# Reviewing a minibinder interface on NirD

A loop leucine, set between a proline and a tyrosine, marks this site on NirD, the nitrite reductase small subunit from Paenibacillus. Acidic and basic side chains surround this largely nonpolar stretch. All structures and binding effects described here are computed, not measured.

Target sequence: MENKTVLATDSIRYVTVGRLDDFLVRIGRTIEVEGKVIAFFRASDDRLFAVDDRNPHRKGGPLSEGIVSGHDLYDPLYDTKISLETGQVYEPDSGSVRTYPVRVEGSEVLVGLPISE

Starting binder, 93 residues: DDITPEQRAALVKAMKRMVKVNKEYSLDQIEKINKKNGSKLKKKDVEKLAEASMKKIEKFKKGELSYDDAVKAARKLRKAARKLDEYLDALLQ

Predicted structure:
Amino acid sequence: MENKTVLATDSIRYVTVGRLDDFLVRIGRTIEVEGKVIAFFRASDDRLFAVDDRNPHRKGGPLSEGIVSGHDLYDPLYDTKISLETGQVYEPDSGSVRTYPVRVEGSEVLVGLPISE
Amino acid sequence: DDITPEQRAALVKAMKRMVKVNKEYSLDQIEKINKKNGSKLKKKDVEKLAEASMKKIEKFKKGELSYDDAVKAARKLRKAARKLDEYLDALLQ
């Protein structure tokens, strides 16, 4: 029986999702990680963000094809502005999207997932 | 700007997709509105706006327009689609 290497603190485990060069600045990328469909974004200051790839708009839709500006995302279908830092939707819209922490270790990008219970 | 040729190509593709998706959505919403209350909203206004947006995105592709201005152009159809969506929702209440 082998112990799994844990890359994170007590409540979060980090999983490799790709190489840094695969994440183009301003270009969203959707990756399925352990059954979760997660959209990743690289901002112009090279910060990486991860959110559920599920538009909080009542009509739904993806987020990964949205337009990045600063640390914000304009969704690809509606006039919805979302903070990539917090997952909160800016007024006049409402809602939120779940965010995940992102790490870069060497040339690898990792996403923090809650430890399964 | 600091946009590499690879990034520029990918951004152009994303912006064009946003224009195409919102054009198709807006045309569909116009059809629904016209059917619902007999309005005669004109699809050509959406088509003209999409054409104008595509021309600006081509300028960005050539390095002749800033990223921010190209984003504004790609977003114009989204703003129009939002207004149509709100109008249709009001009709269905």

The binder meets NirD with two helices. Helix 1 runs from target R26 and I27 past E65 to P76, while helix 3 covers target I67 and Y74 through D79 and reaches R58, K59 and D93. Each step mutates the current lead, meaning the best design so far, and is compared with it.

## The two contact helices

Step 1 combines Q7I, R17H and Y25D, and predicted binding moves downward. In the starting design, binder Q7 grazes target V25, R17 forms a salt bridge with target E65, and Y25 hydrogen-bonds to target K59. The variant cannot be placed reliably, so loss of the salt bridge is only a plausible cause.

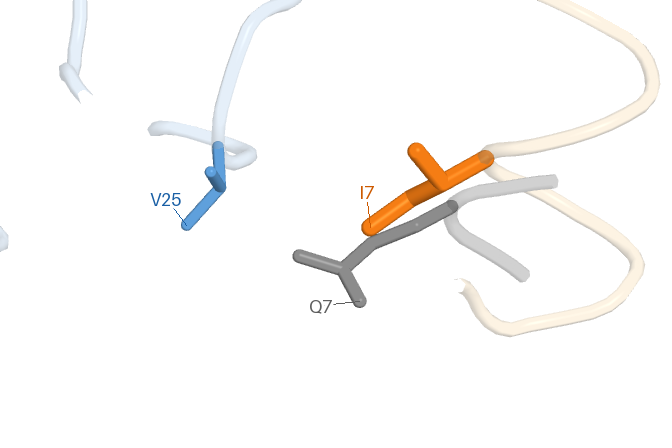
Q7I beside target V25, with the old side chain gray, the new one orange and the target blue. The close-ups each come from a single predicted structure, whose polar contacts are dashed; the description keeps to bonds found in a majority of the models.

In step 2, the Y67Q and D85E variant binds less favorably than the current lead in the modelled complex. Binder Y67 originally rests on target R26 and hydrogen-bonds to the V68 backbone, while D85 pairs with target K59. The new pose is uncertain, though removing the ring is the larger chemical change.

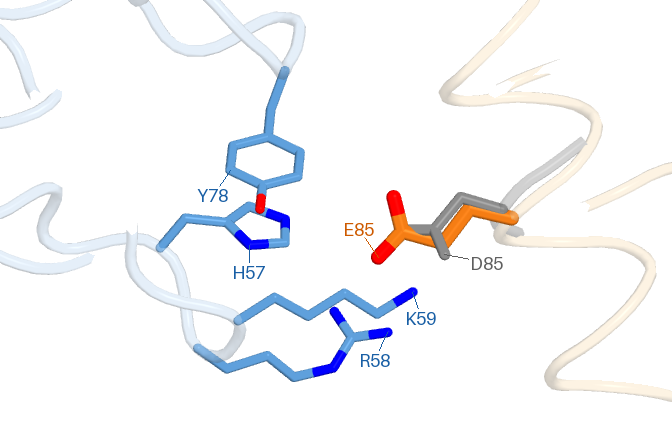
D85E near target R58, K59 and Y78, with the variant laid onto the earlier pose.

With Q7I, Y67Q and V71Y in step 3, affinity is expected to decrease. Binder V71 sits against target I67 in the lead, and a tyrosine may be too bulky there. Without a dependable pose, that idea cannot be checked or separated from the other mutations.

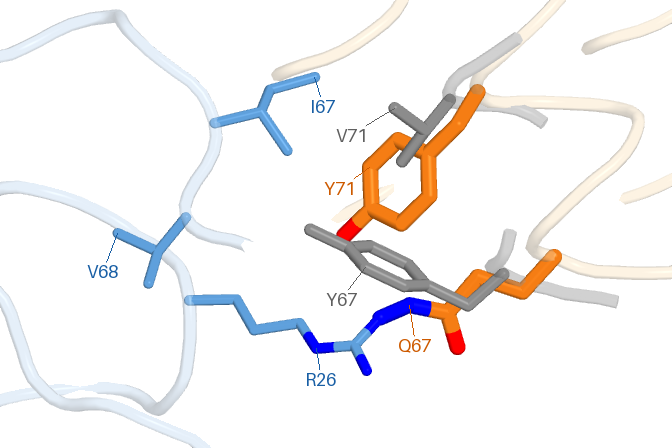
Y67Q and V71Y with target R26, I67 and V68.

Carrying V21E and Y67F in step 4, the modelled complex appears less stable than the current lead. Binder V21 only brushes target L77, and phenylalanine lacks the hydroxyl that Y67 offers the target backbone. Glutamate might also repel target E65, but the variant's placement is unresolved.

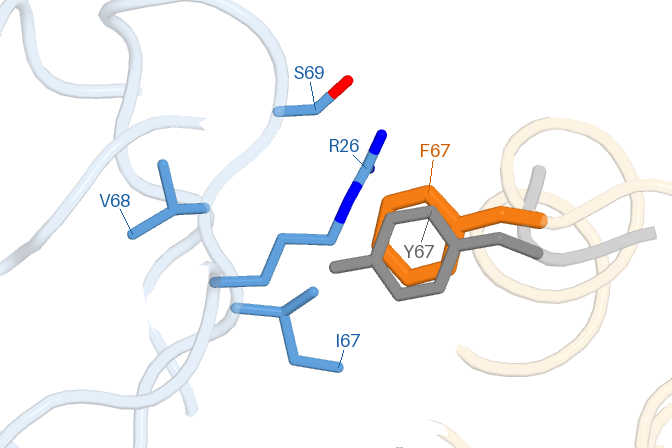
Y67F with target R26, I67, V68 and S69.

The predicted affinity conferred by L11A and K20R, step 5, trails that of the current lead. Binder L11 lies against target R26 and I27, whereas K20 has no lasting contact. Lost packing from the small alanine seems the likelier cause, although no trustworthy pose emerges. The starting design remains the lead.

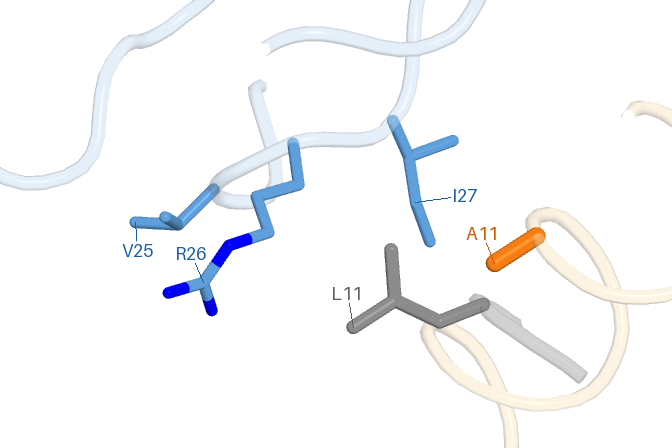
L11A with target V25, R26 and I27.

Step 6, the V21R and Y25R variant, is predicted to bind more tightly than the current lead. Binder R21 gains a salt bridge with target E65. R25 gives up the tyrosine's hydrogen bond to target K59, instead lying along target L77 and bonding to its backbone. Arginine's reach and hydrogen-bond donors plausibly suit both places, though neither mutation is tested alone. Elsewhere, binder Y67 loses its backbone hydrogen bond. Both arginines are carried forward.

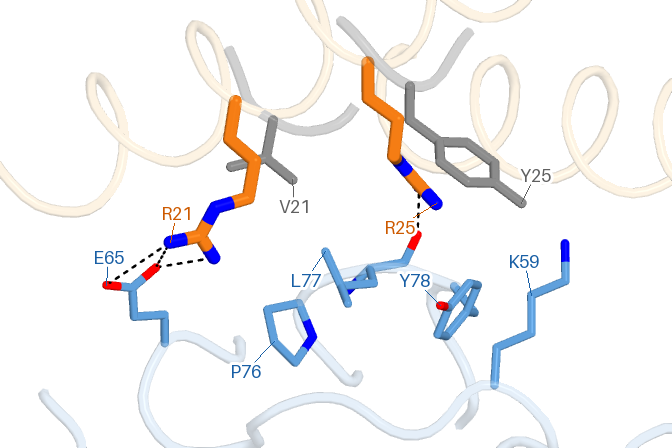
Y25R and V21R with target K59, E65, P76, L77 and Y78.

## Around target R26, I27 and E65

Step 7 makes Y67F alone, and predicted binding goes down. The ring keeps target R26 and adds I67, but binder V71 and R75 come off I67, and R25 no longer lies against target L77. The hydroxyl has no hydrogen bond to the target in this lead, so the rearranged packing offers only a tentative explanation.

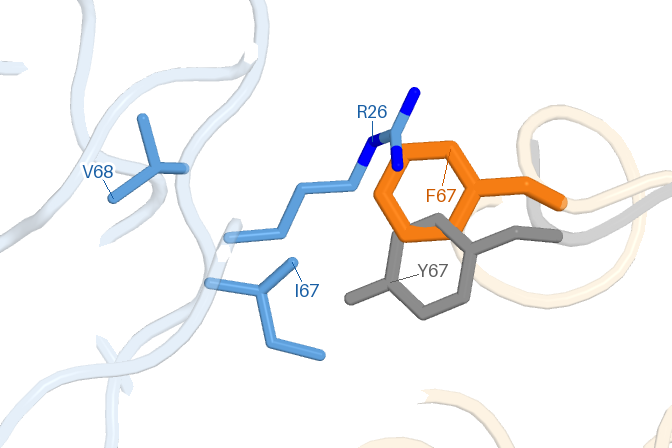
Y67F with target R26, I67 and V68.

Modelled with the target, the R17K and D89S variant of step 8 binds less favorably than the current lead. Lysine preserves the salt bridge to target E65, but serine drops those that D89 makes with target R58 and K59. The pose shifts, and binder R21 and R25 lose their partners. The missing negative charge is a reasonable suspect.

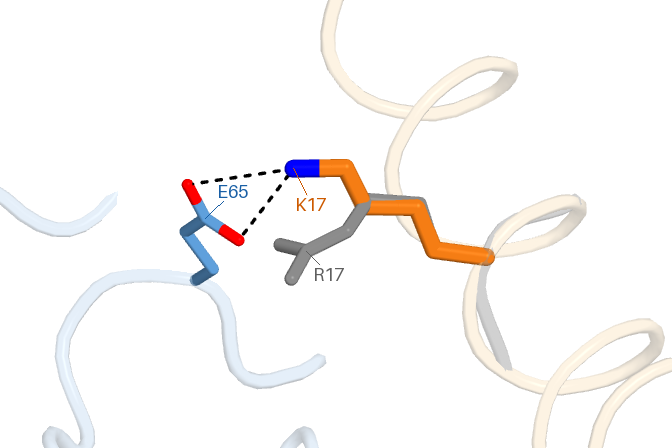
R17K beside target E65, with the old binder laid onto the new pose.

With L11H and R25Q in step 9, affinity is expected to fall sharply. Binder H11 retains leucine's contacts and adds a hydrogen bond to the target V25 backbone, yet A10 leaves target I27. Q25 scarcely reaches target L77, which arginine holds. Either a polar ring in a packing position or the shorter side chain at 25 could be responsible.

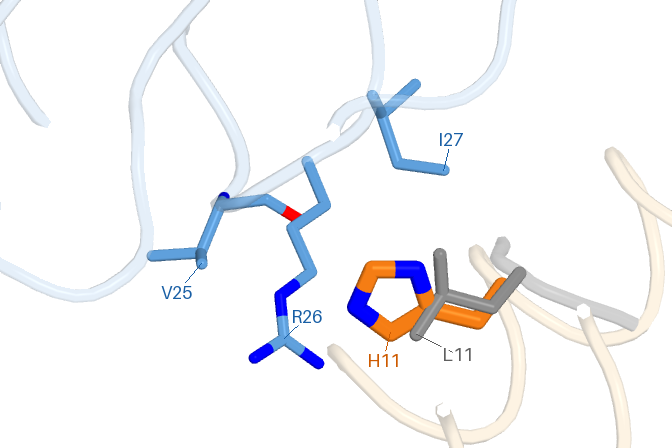
L11H with target V25, R26 and I27.

Carrying E6D, A10Q and R21K in step 10, the computed complex appears about as stable as the current lead. Binder D6 loses only a faint touch on target L24, Q10 meets target I27 as alanine does, and K21 keeps the bridge to target E65. Preserving the main contacts fits the unchanged outcome, and the step 6 design stays the lead.

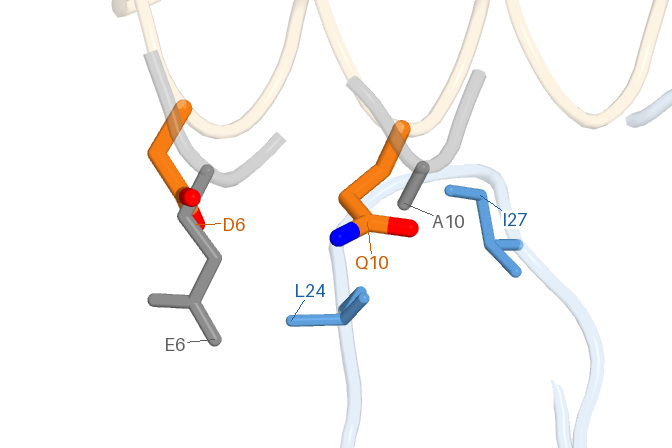
A10Q and E6D with target L24 and I27.

## The target's L77 loop and its charged neighbors

In step 11, the predicted affinity conferred by R78M far exceeds that of the current lead. Binder R78 lies across target I67, D75, P76, L77 and D79, with a hydrogen bond to the D75 backbone and a salt bridge to D79. Methionine gives up those polar bonds but stays against P76, L77 and D79, and binder R21 gains a hydrogen bond to the target P76 backbone.

A likely reading is that stripping water from arginine costs more here than its bonds repay, while a flexible nonpolar chain suits the proline and leucine. R78M is carried forward.

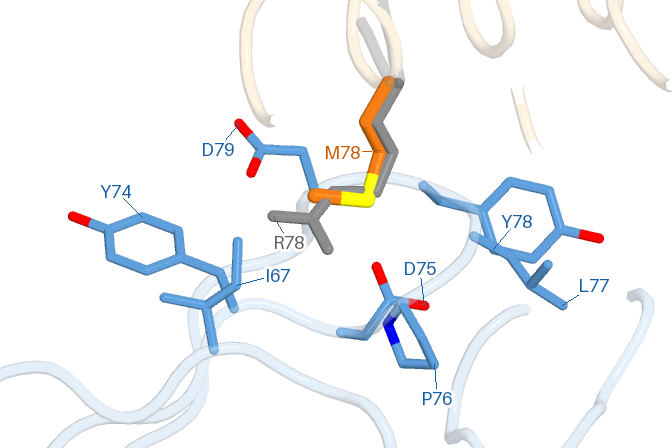
R78M with target I67 and the stretch from Y74 to D79.

Step 12, the R25E, R82L and D85R variant, is predicted to bind less tightly than the current lead. Binder E25 trades target L77 for a hydrogen bond to Y78. L82 still touches target Y78 but loses arginine's backbone bond there and its salt bridge with D93. R85 bonds to the target L77 backbone instead of pairing with K59. The pose shifts and helix 1 comes off target I27 and I67, suggesting that the original charges help align the binder.

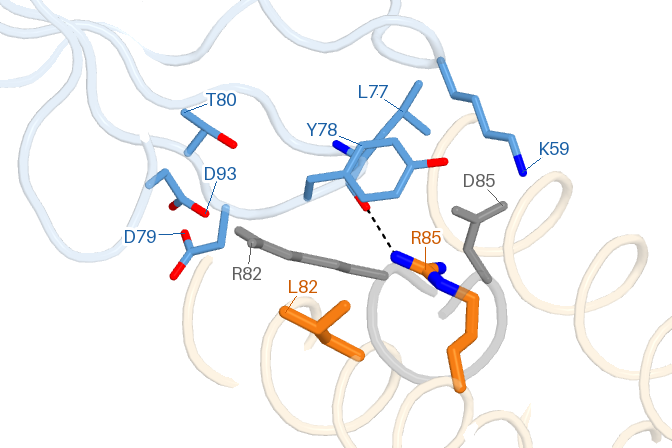
R82L and D85R with target K59, L77, Y78 and D93.

Step 13 makes D85N, and the predicted direction for binding is downward. Asparagine is close to aspartate in size and still hydrogen-bonds to target K59, but cannot form the salt bridge. Because the mutation stands alone, it suggests that the charge itself matters, although binder R21 also loses its bond to target P76.

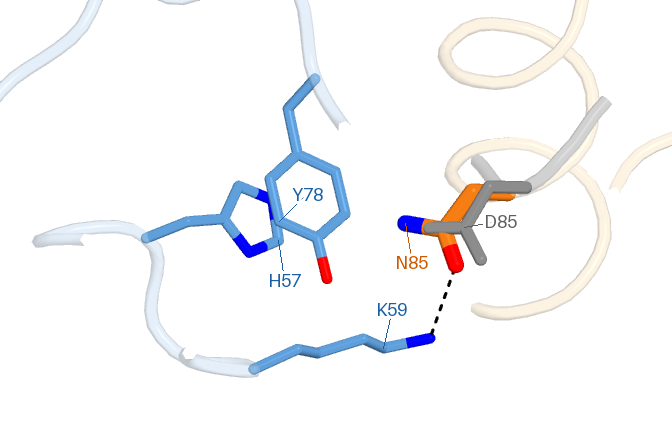
D85N with target H57, K59 and Y78.

## The target's strands and L24 to I27 loop

In step 14, the modelled Y67L and D68N variant binds far less favorably than the current lead. Binder L67 still meets target R26, and N68 loses only aspartate's glancing contact with it. Elsewhere, binder R21 loses its bond to target P76, and R75 leaves target I67. These changes hardly explain so large a drop, though an aromatic ring and a nearby acid may both suit the target arginine.

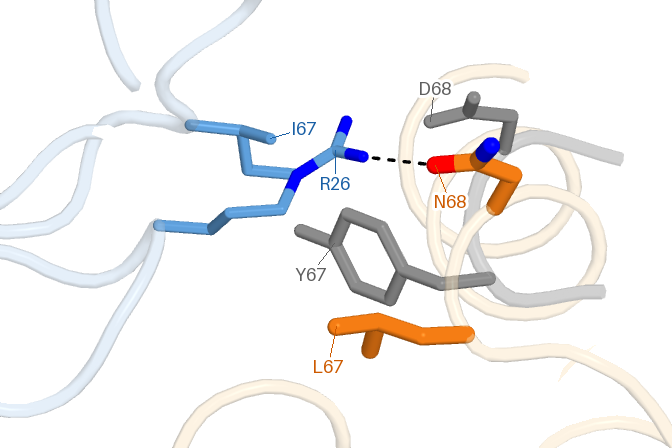
Y67L and D68N with target R26 and I67.

Given L11M, R75S and R82Y in step 15, affinity is expected to decrease steeply. In the lead, binder L11 covers target R26 and I27, R75 lies on target I67 and Y74 while pairing with D79, and R82 pairs with target D93. Neither serine nor tyrosine can supply those salt bridges. That may explain the loss, but the variant has no reliable pose to confirm it.

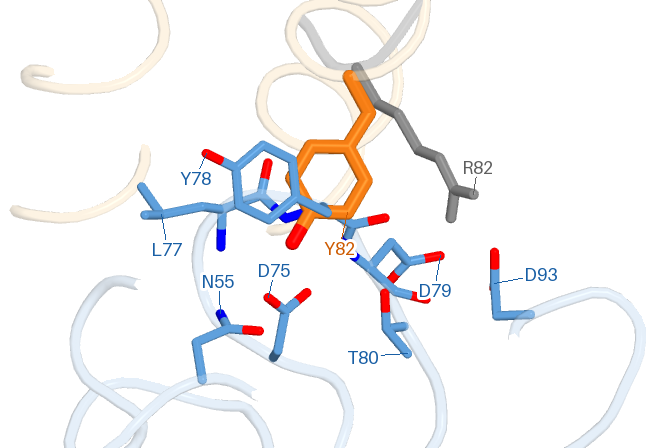
R82Y near target Y78, D79 and D93, with the variant laid onto the earlier pose.

Carrying Q7E, M18I and A52S in step 16, the modelled complex appears more stable than the current lead. Binder E7 loses glutamine's hydrogen bond to the target V25 backbone but now rests against both L24 and V25. I18 keeps methionine's contact with target I67, and position 52, on helix 2, has no persistent target contact either way. Binder E6 settles onto target L24 and Y67 regains its bond to target V68, while some contacts near the L77 loop lapse. Better packing around target L24 may contribute, but no mutation is isolated. All three are carried forward.

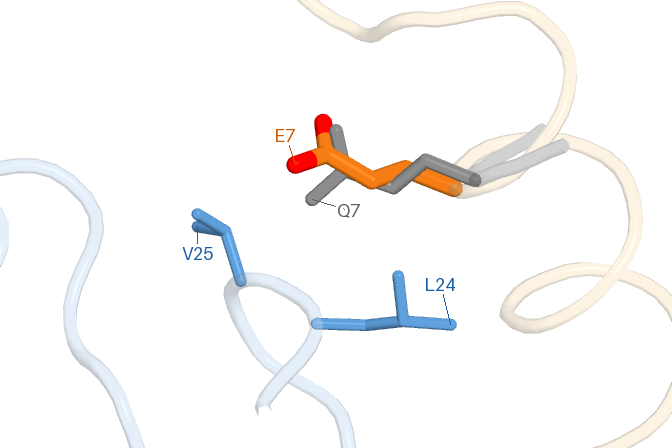
Q7E with target L24 and V25.

The predicted affinity conferred by L11M, R75K and D89E, step 17, falls far short of the current lead's. Binder M11 still covers target R26 and I27, K75 still pairs with target D79, and E89 with target R58 and K59. The contacts do not explain the result. Side-chain length and shape may matter even where chemical class is conserved.

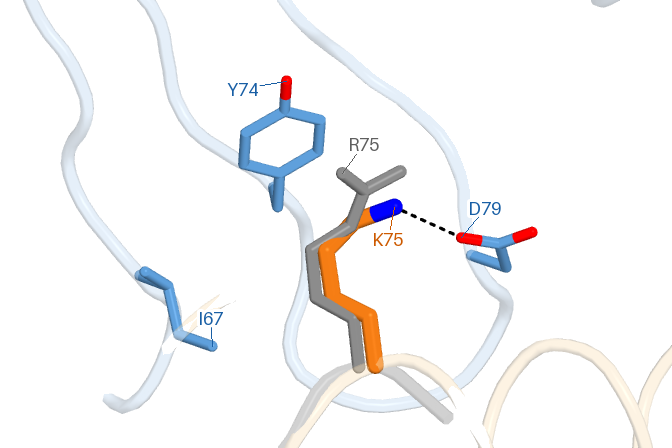
R75K with target I67, Y74 and D79.

Step 18, the I3V and A74V variant, is predicted to bind about as tightly as the current lead. Before and after, binder position 3 only skims target R26 and position 74 only skims target I67. Such marginal contacts seem to tolerate modest changes in size. Neither mutation is kept.

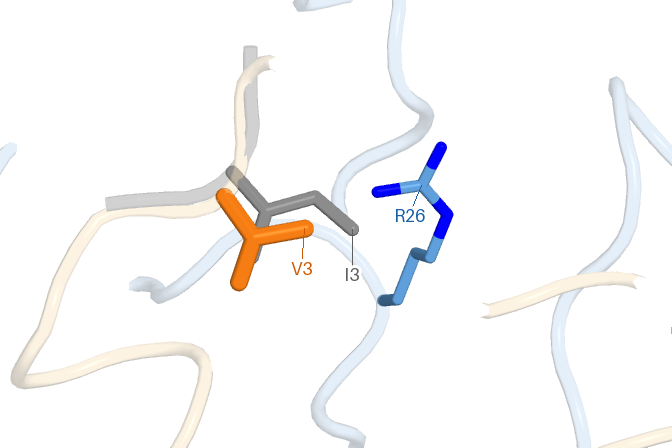
I3V beside target R26.

## Target P76 and D79

Step 19 pairs S52K with M78R, and predicted binding moves sharply downward. Binder position 52 still has no stable contact with the target. Arginine at 78 keeps methionine's contacts with target P76 and D79, adding hydrogen bonds to the Y74 and D75 backbone and a salt bridge with D79, while binder R82 loses its packing on target Y78. Together with step 11, this points to M78R as the probable cause: extra polar bonds need not repay the burial of a charge.

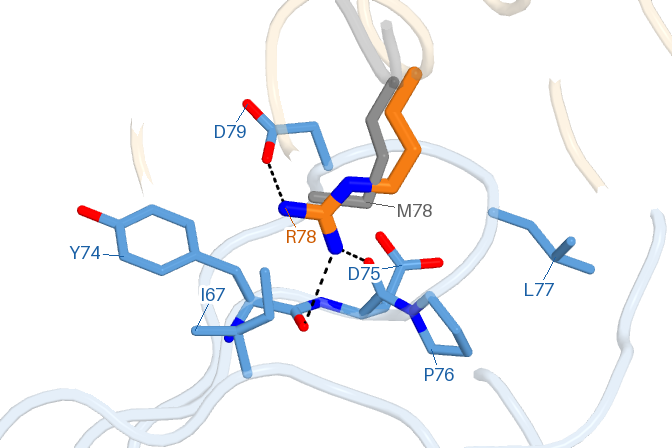
M78R with target Y74, D75, P76, L77 and D79.

## The whole interface

The best design is the lead from step 16, predicted to bind far better than the start, with a confidently modelled interface. It carries Q7E, M18I, V21R, Y25R, A52S and R78M.

Final sequence: DDITPEERAALVKAMKRIVKRNKERSLDQIEKINKKNGSKLKKKDVEKLAESSMKKIEKFKKGELSYDDAVKAARKLMKAARKLDEYLDALLQ

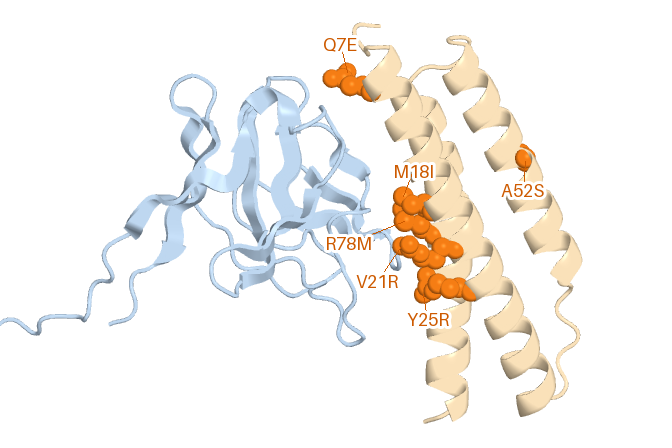
The final complex, with the target pale blue, the binder pale orange and side chains that differ from the start as orange spheres.

The predictions favor a nonpolar center bordered by matched charges. The clearest preference is for methionine over arginine at binder position 78, against target P76 and D79. Single mutations also support tyrosine at 67, beside target R26 and V68, and aspartate at 85, opposite target K59.

Support for the remaining positions comes from combined mutations and modelled contacts. Binder L11 covers target R26 and I27, I18 and V71 supply nonpolar packing on target I67, and E6 and E7 rest on target L24. Long basic side chains are favored at binder 17 and 21 for target E65, at 75 for target D79 and at 82 for target D93. Arginine at 25 reaches the target L77 backbone, and aspartate at 89 complements target R58 and K59.

The predictions argue against returning arginine to binder position 78, replacing Y67, or neutralizing or reversing the border charges. Every variant that changes binder L11 also fares worse, though always alongside other mutations. Even conservative swaps deserve caution, since they can keep their contacts and still lose much predicted affinity.